Target, a BIG2 domain-containing protein from Bacillus manliponensis (the sequence may be one domain of it): MTPLQSKLSSRIATSYAKIYKTPNYHSSLPSSVTPVIGIYVNLEKLKVKIGHTVSVSAAVLPLHATNTKITWKNMHPHIASMKVQGNTATVTGKQAGQAVLIATTADNGFRDLCIVHVQPYMTKRD
Binder, the 64-residue minibinder that serves as the first parent: DNYIEVEAKILALVEDENGDSWIFEFGFHVETENGIVSSSELISKRYKEIKSQVPDDFKIIKIV

Computed backbone of the complex, before any changes:
């Protein structure tokens, strides 16, 4: 069995752990509506070189909310491009700089951010 | 090639014995030279660590 090539040097280090209580989701509305009470984005910050691509996802809270739609807005389209599919934004670096991506829930308008730091490519000697 | 650095979060959505909802939030610094950071892959690779840090008196509802 050929060992998996390890040149993809994935390093995963625990940065932090924290716990917090969410708002009470025990709605007395047994009918059809569970409102959105929050949002999160799975990548708070990312660093990517020009031409490279990373995907970032958002989710509503609670997960069983009636309306789980999220819209993404790219505040700096000249710095990074963005393609949206579902609740995922696929981001490509275009110019060195910083782009802010905003995810907003359709229900109740909660927002969260992903900060994209686009790095220049290494300068060639020509 | 496709070097990326991210600060990723994984949430464990849990309930305590009283039925109250909590989030255990885990931050991970991820570096990879030629890959895509997917939440499902990160969860899979760190599942035992995440699960071990949630006390037994919480019920894990979902990890995202």
């Amino acid at each position: 069995m050929t060992p998996l090539q390890s040149k993809l040097s994935s390093r995963i280090a625990t940065s932090y752990a924290k716990i917090y209580k969410t708002p009470n989701y025990h709605s007395s509305l047994p009918s059809s509506v569970t409102p959105v009470i929050g949002i999160y984005v799975n990548l708070e910050k990312l660093k990517v070189k020009i031409g490279h691509t990373v995907s970032v996802s958002a989710a509503v809270l609670p997960l069983h909310a009636t309306n789980t739609k999220i819209t993404w807005k790219n505040m700096h389209p000249h710095i990074a491009s963005m393609k949206v599919q579902g609740n995922t934004a696929t981001v490509t670096g275009k110019q060195a700089g910083q782009a802010v991506l905003i995810a907003t829930t359709a229900d109740n308008g909660f927002r969260d951010l992903c900060i994209v730091h686009v790095q220049p490519y290494m300068t060639k000697r020509d | 090639d496709n070097y990326i650095e991210v600060e990723a979060k994984i949430l464990a959505l849990v309930e305590d014995e009283n039925g109250d909802s909590w989030i255990f939030e885990f931050g991970f610094h991820v570096e990879t030279e030629n890959g895509i950071v997917s939440s499902s892959e990160l969860i899979s690779k760190r599942y035992k660590e995440i699960k071990s840090q949630v006390p037994d008196d919480f019920k894990i509802i979902k990890i995202v």

BIG2 domains are bacterial modules with an immunoglobulin-like fold. The site is mostly two stretches of target strand, Ser10 to Lys21 and Ile37 to Lys47, with nearby loops around Leu8, Asn24 and Leu63. Everything here, structures and outcomes alike, is computed; nothing has been measured at the bench.

The binder lays two of its own strands against this surface. Its strand 2, from Asp20 to Thr32, exchanges backbone hydrogen bonds with the target's first stretch, while Trp22, Phe24, Phe26 and Phe28 pack on Ile19, Ala17 and their neighbors. Its strand 1 runs along the second stretch, where Glu5 and Lys9 form salt bridges with Lys47 and with Glu44 and Asp112. Helix 1 adds Leu42, Lys45 and Arg46 around target Ile12.

The first candidate carries Lys62→Glu. Lys62 sits in strand 3, near the binder's C-terminus, and only brushes target Leu63. The edit is strongly favored by the calculation, so Glu62 enters the parent. The new side chain packs on Pro62 and Leu63 and hydrogen-bonds to the backbone of Leu63. That added polar contact probably helps, although the binder's first two residues lose their contacts with His52.

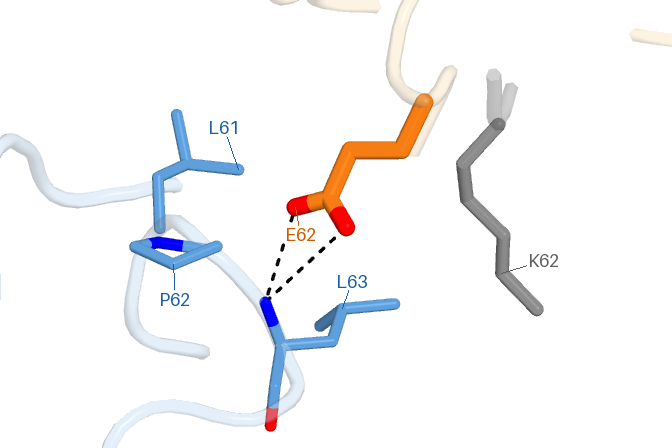
Lys62→Glu, with the old side chain in gray, the new one in orange and target residues Leu61, Pro62 and Leu63 in blue. These views use one predicted model apiece and draw its polar contacts as dashes; the description keeps to bonds found in a majority of the models.

The next candidate tests Val14→Ala. Val14 is in strand 1 and has no steady contact with the target. The edit is predicted to weaken binding, and the parent stays as it is. Ala14 touches nothing on the target either, so direct contacts don't explain the result. Nearby, the backbone of Ser21 trades its hydrogen bonds to Lys21 and Asn24 for one to Thr22.

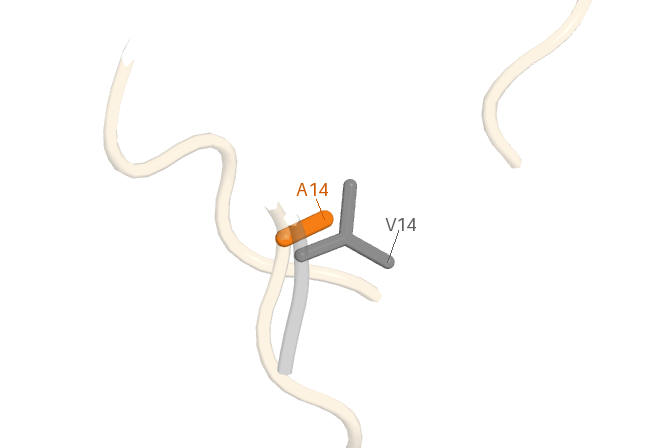
Val14→Ala, where no target residue is close enough to be drawn.

Ala8→Ile comes next, also in strand 1. In the parent, Ala8 lies beside target Asn42 and Leu43 with hardly any contact. The candidate comes out far behind in the prediction and is dropped. Ile8 does pack on Leu43, and Glu31 gains a salt bridge with Arg11, while Phe58 loses its packing on Ile19. The contacts don't account for so large a drop; they show only that extra greasy contact at this spot isn't enough to help.

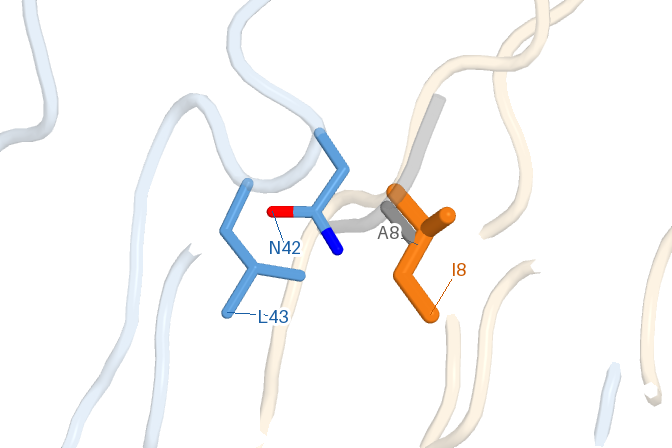
Ala8→Ile beside target residues Asn42 and Leu43.

Another candidate combines Ala8→Val with Glu62→Tyr. Ala8 still has its faint contact with Asn42 and Leu43, and Glu62 has its packing on Pro62 and Leu63 and its hydrogen bond to the Leu63 backbone. Together the edits are predicted to bind much more weakly, so neither is kept. Val8 packs on Leu43. Tyr62 keeps the hydrogen bond and the Leu63 contact but gives up Pro62, and Arg46 loses its hydrogen bond to Thr14. The pair can't be separated here, so neither edit can be blamed alone.

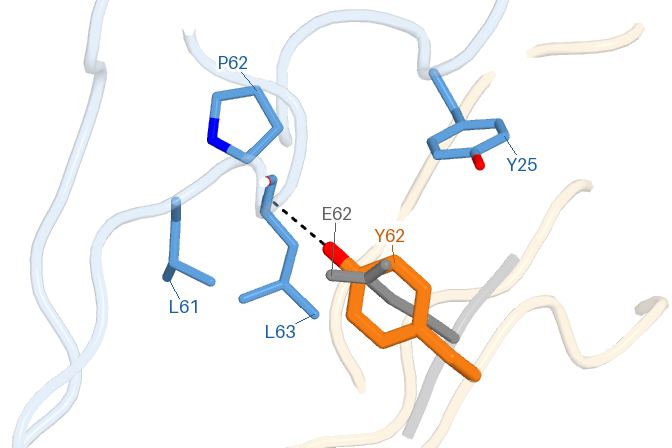
Glu62→Tyr, from the candidate that also carries Ala8→Val, with target residues Tyr25, Leu61, Pro62 and Leu63.

Phe24→Met and Ser39→Val are tried together. Phe24, in strand 2, packs on target Ile19, and Ser39, at the start of helix 1, hydrogen-bonds to Tyr40. The calculation disfavors the pair, and the parent is unchanged. Met24 still packs on Ile19, whereas Val39 packs on Asn42 and has no polar group with which to replace the bond to Tyr40. That loss may contribute, but the two effects are not isolated.

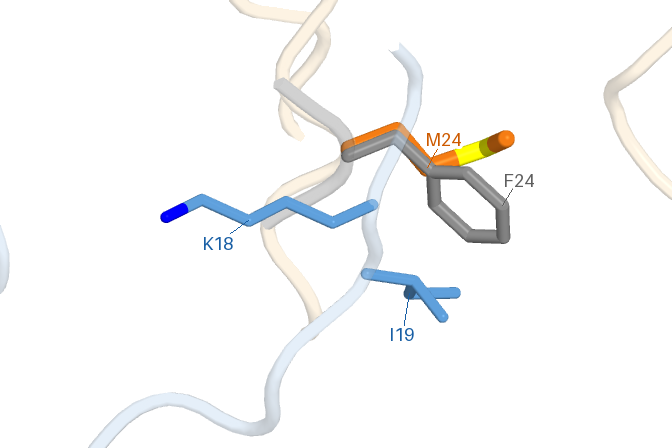
Phe24→Met, from the candidate that also carries Ser39→Val, with target residues Lys18 and Ile19.

Position 62 returns with a single edit, Glu62→Ile, which replaces the acid that packs on Pro62 and Leu63 and bonds to the Leu63 backbone. This candidate comes out behind in the prediction, and Glu62 remains. Ile62 packs on Leu63 alone. A purely hydrocarbon side chain can't make the hydrogen bond, which is a likely part of the cost.

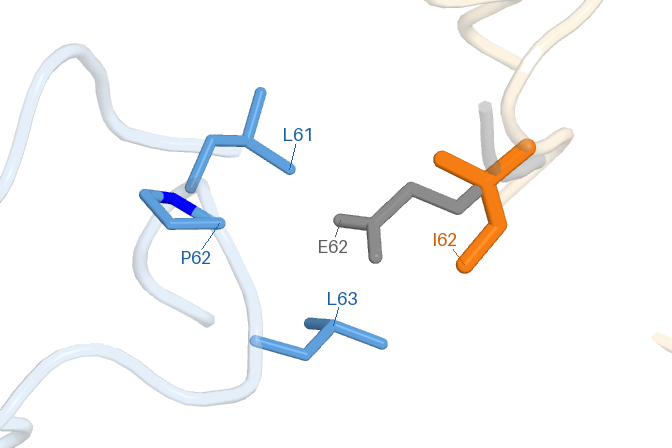
Glu62→Ile, with target residues Leu61, Pro62 and Leu63.

Glu25→Ile moves to the middle of strand 2. Glu25 hydrogen-bonds to target Tyr16 and Tyr20, packs on both, and forms a salt bridge with Lys18, though it also sits close to the like-charged Glu44. The edit is predicted to weaken binding severely, and it is not carried forward. The model no longer places the binder on the target with any assurance, so new contacts can't be read. Ile25 has neither the charge to answer Lys18 nor a polar group for the tyrosines, which probably matters.

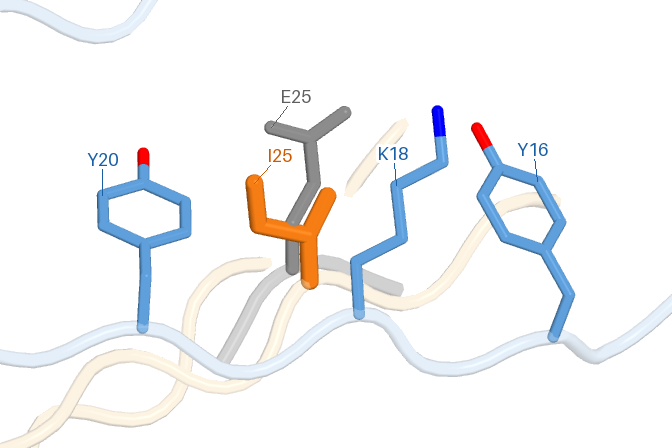
Glu25→Ile, with target residues Tyr16, Lys18 and Tyr20.

Lys9→Phe is an edit in strand 1. Lys9 forms a salt bridge with target Asp112, while its backbone hydrogen-bonds to Tyr40 and Asn42. The candidate is strongly disfavored by the calculation, leaving Lys9 in the parent. Again the predicted placement is too uncertain to yield contacts. The likely problem is that an uncharged aromatic ring can't replace the positive charge facing Asp112.

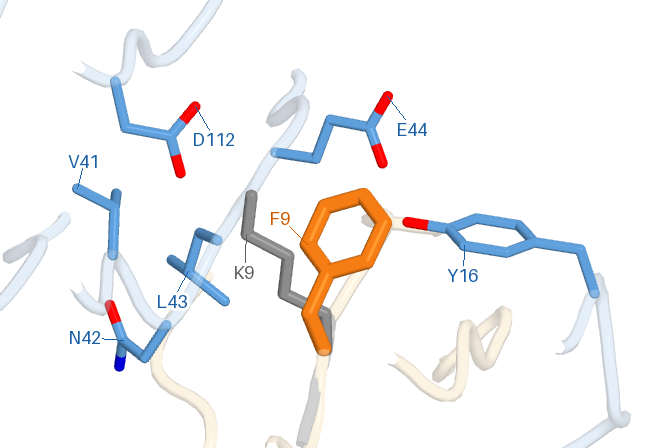
Lys9→Phe, with the variant laid onto the parent's pose, near target residues Tyr16, Val41, Asn42, Leu43, Glu44 and Asp112.

Glu25→Leu is paired with Phe26→Ile. Glu25 holds the same contacts with Tyr16, Lys18 and Tyr20, and its neighbor Phe26 packs on target Ala17. The pair is predicted to bind far more weakly, and the parent keeps both original residues. No dependable arrangement emerges for this candidate. Leu25 lacks the charge that meets Lys18, as Ile25 does, but the contribution of Ile26 remains unknown.

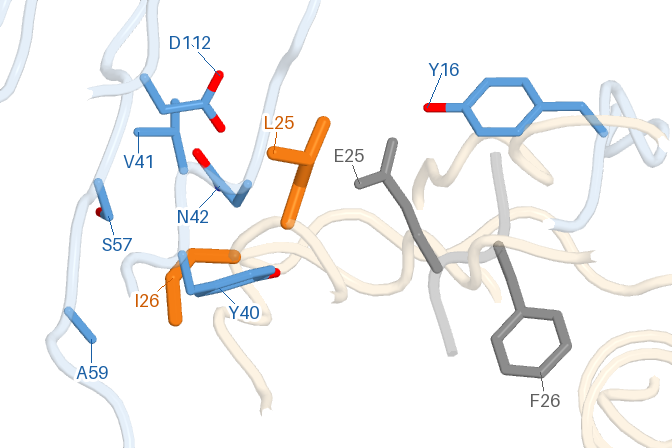
Glu25→Leu and Phe26→Ile, with the variant laid onto the parent's pose, near target residues Tyr16, Tyr40, Val41, Asn42, Ser57, Ala59 and Asp112.

Asn34→Gln and Asp57→Asn both fall in binder loops. Asn34 just reaches target Ser9, and Asp57 has no steady contact with the target. Together they are predicted to strengthen binding, so Gln34 and Asn57 join Glu62 in the parent. Gln34 now lies lightly against Leu8 and Ser10, and Asn57 still touches nothing. Elsewhere, Glu15 gains a hydrogen bond to His26 and Thr32 gains one to Ser10. These gains may help, but the contacts don't show which edit is responsible.

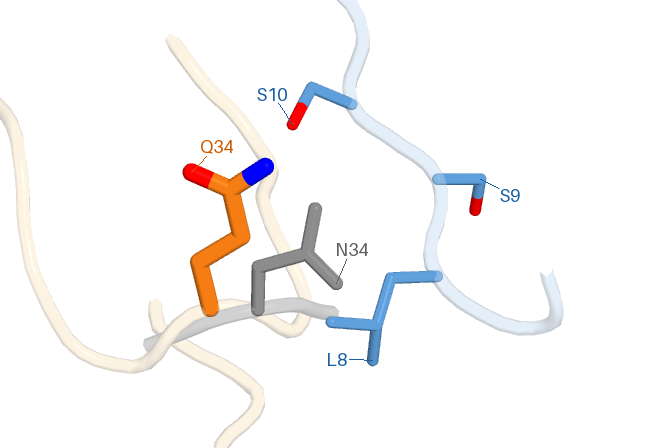
Asn34→Gln, from the candidate that also carries Asp57→Asn, with target residues Leu8, Ser9 and Ser10.

With that parent, Thr32→Tyr is tested at the end of strand 2. Thr32 hydrogen-bonds to target Ser10 and packs on it. The candidate comes out behind in the prediction, and Thr32 is retained. Tyr32 makes no steady contact with the target, and Ser39 loses its hydrogen bond to Tyr40. The larger ring may simply suit this small contact poorly.

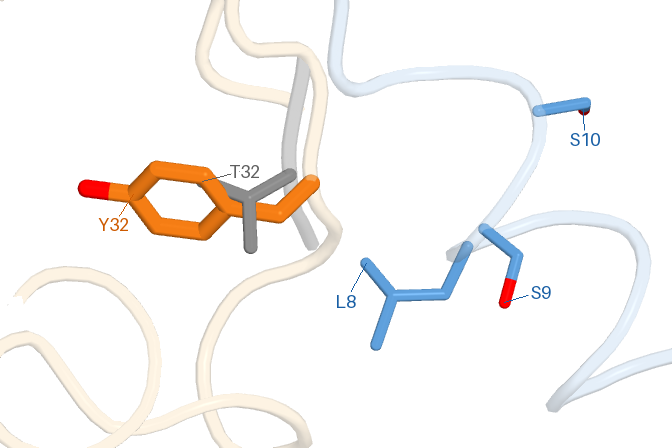
Thr32→Tyr, with target residues Leu8, Ser9 and Ser10.

Glu15→Phe changes the end of strand 1, where Glu15 hydrogen-bonds to target His26. The calculation disfavors the edit, and the parent is unaltered. Phe15 finds no steady partner on the target. Its nonpolar ring can't restore the lost hydrogen bond, a plausible reason for the result.

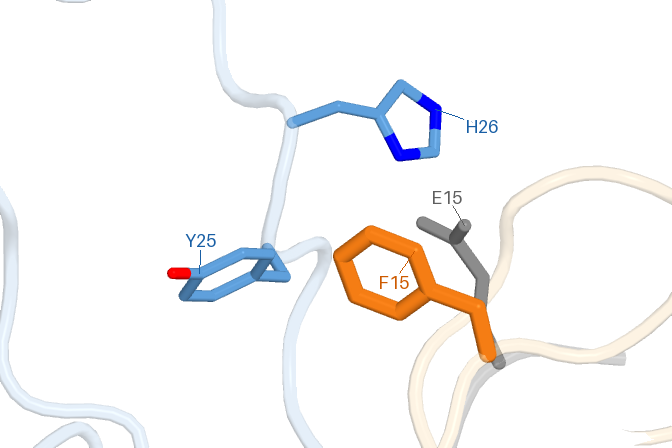
Glu15→Phe, with target residues Tyr25 and His26.

Arg46→His turns to helix 1. Arg46 packs on target Ile12, hydrogen-bonds to that residue's backbone and also hydrogen-bonds to Thr14. The edit is predicted to weaken binding by a wide margin, so Arg46 stays. His46 hydrogen-bonds to Ser10 instead and loses all the earlier contacts. Its shorter side chain probably can't cover the same ground.

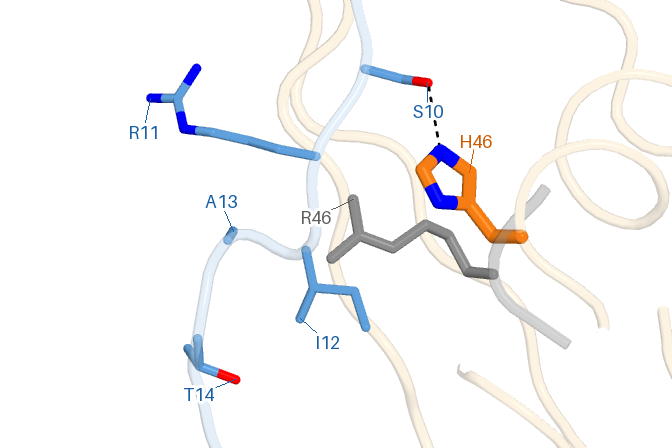
Arg46→His, with target residues Ser10, Arg11, Ile12, Ala13 and Thr14.

Ala8→Asn revisits the spot where Ala8 makes only slight contact with target Asn42 and Leu43. The prediction puts this candidate level with the parent, which is left as it stands. Asn8 touches the same two residues just as lightly. Glu7 gains a hydrogen bond to Ser15 while Glu15 loses the one to His26, a small exchange in keeping with an even result.

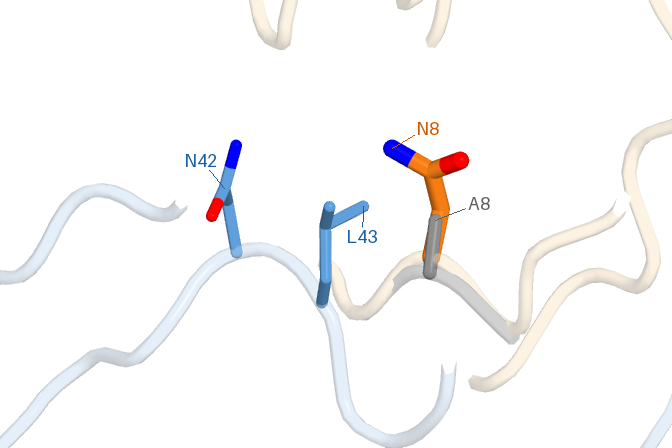
Ala8→Asn, with target residues Asn42 and Leu43.

Glu25→Trp and Glu31→Trp are made together in strand 2. Glu25 has its contacts with Tyr16, Lys18 and Tyr20, while Glu31 pairs through its backbone with target Arg11 and forms a salt bridge with it. The pair comes out far behind in the prediction, and both acids remain. The binder shifts on the target. Trp25 only grazes Thr14, Ser15, Tyr16 and Glu44, and Trp31 packs on Ser9. Two acids that faced basic residues are gone, a likely cost that can't be divided between them.

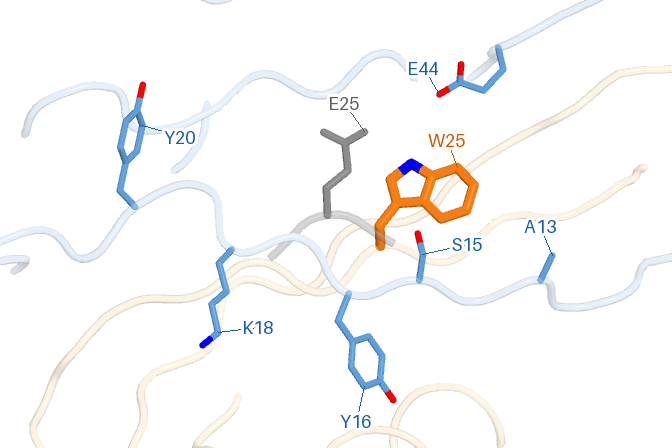
Glu25→Trp, from the candidate that also carries Glu31→Trp, with target residues Ala13, Ser15, Tyr16, Lys18, Tyr20 and Glu44.

Phe26→Leu comes with Gly27→Phe. Phe26 packs on target Ala17, and Gly27 exchanges backbone hydrogen bonds with Ser15 and Tyr16. The calculation strongly disfavors the combination, so the parent is kept. Leu26 has only light contact with Ser15, Tyr16 and Ala17. Phe27 packs on Tyr16, Lys18 and Glu44 but retains only the backbone pairing with Tyr16. A bulky side chain in place of glycine may disturb the strand pairing, though Leu26 could share the blame.

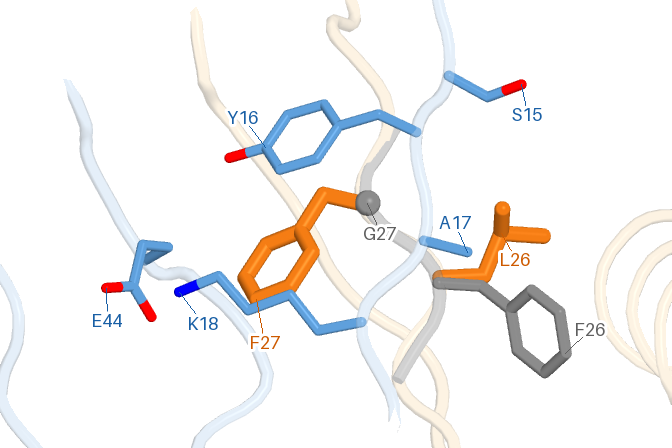
Phe26→Leu and Gly27→Phe, with target residues Ser15, Tyr16, Ala17, Lys18 and Glu44.

Leu13→Asp is joined by Trp22→Tyr. Leu13, in strand 1, packs on target Tyr25, Ile37 and Pro62; Trp22, in strand 2, packs on Ile19, Tyr20 and Lys21. The two edits are predicted to bind much more weakly together, and neither is adopted. Asp13 has no steady target contact, whereas Tyr22 still packs on all three of Trp22's partners. A charged side chain is a poor replacement for leucine among greasy neighbors, so Asp13 is the likelier culprit, but this isn't isolated.

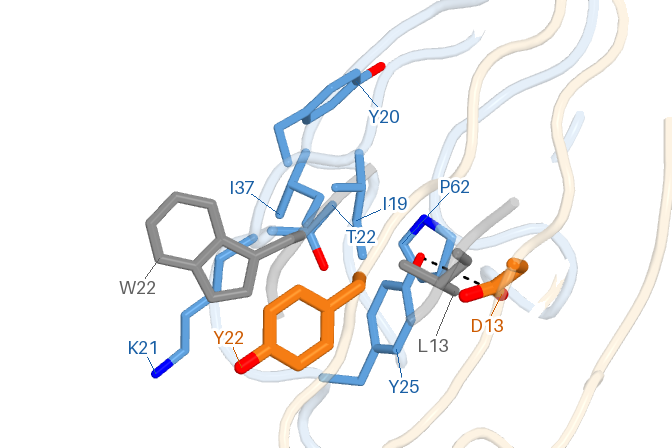
Leu13→Asp and Trp22→Tyr, with target residues Ile19, Tyr20, Lys21, Thr22, Tyr25, Ile37 and Pro62.

Gly19→Val changes the residue just before Asp20, at the start of strand 2. Gly19 makes only marginal contact with target Asn24. The candidate is predicted to bind far more weakly, and Gly19 is kept. The model gives no reliable placement to compare. So little contact is at stake that it can't explain the drop; the added bulk may be the difficulty.

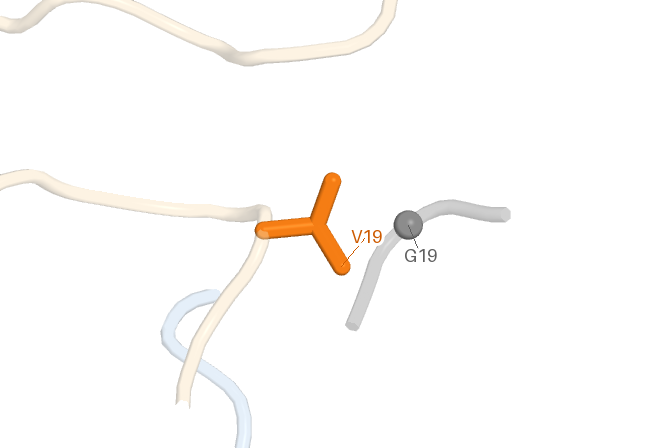
Gly19→Val, with the variant laid onto the parent's pose, where no target residue is close enough to be drawn.

The best design overall is therefore the starting sequence with Lys62→Glu, Asn34→Gln and Asp57→Asn, and it is predicted to bind far more tightly than the start.

Best design: DNYIEVEAKILALVEDENGDSWIFEFGFHVETEQGIVSSSELISKRYKEIKSQVPDNFKIIEIV

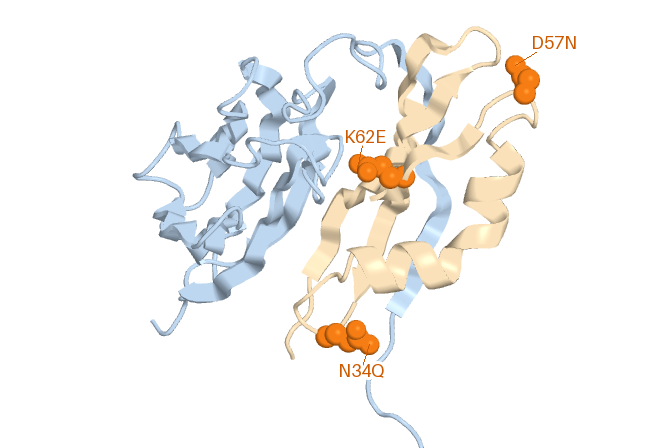
The whole complex, with the target in pale blue, the binder in pale orange and the side chains that differ from the start as orange spheres.

The predictions favor a binder that pairs its strand 2 with the target's Ser10 to Thr22 stretch and matches charges along the way. Position 25 asks for an acid: Glu25 meets Lys18, Tyr16 and Tyr20, and isoleucine alone is strongly disfavored there, as are leucine and tryptophan in paired edits. Position 9 favors a base facing Asp112, and phenylalanine fares badly. Position 46 favors the long, basic arginine that reaches Ile12 and Thr14, which histidine doesn't match.

At the edge of the site, Glu62 is the best of the four residues tried, combining contact with Pro62 and Leu63 with a hydrogen bond to the Leu63 backbone. Tyrosine keeps that bond but was tested only alongside Val8. Polar side chains also look useful at position 15, near His26, and at position 32, where the compact threonine meets Ser10. Leu13 and the aromatic residues at 22, 24 and 26 supply greasy packing, but their replacements were all tested in pairs, so their separate worth is unsettled.

Extra bulk or grease is not a safe route to improvement. Position 8 tolerates asparagine but not isoleucine, even though isoleucine gains a contact. Gly19 is best left alone, and Gly27 probably is too. Val14 matters despite having no steady contact with the target, and the gain from Gln34 and Asn57 is only partly explained, so a list of contacts is a guide to this site rather than a full account of it.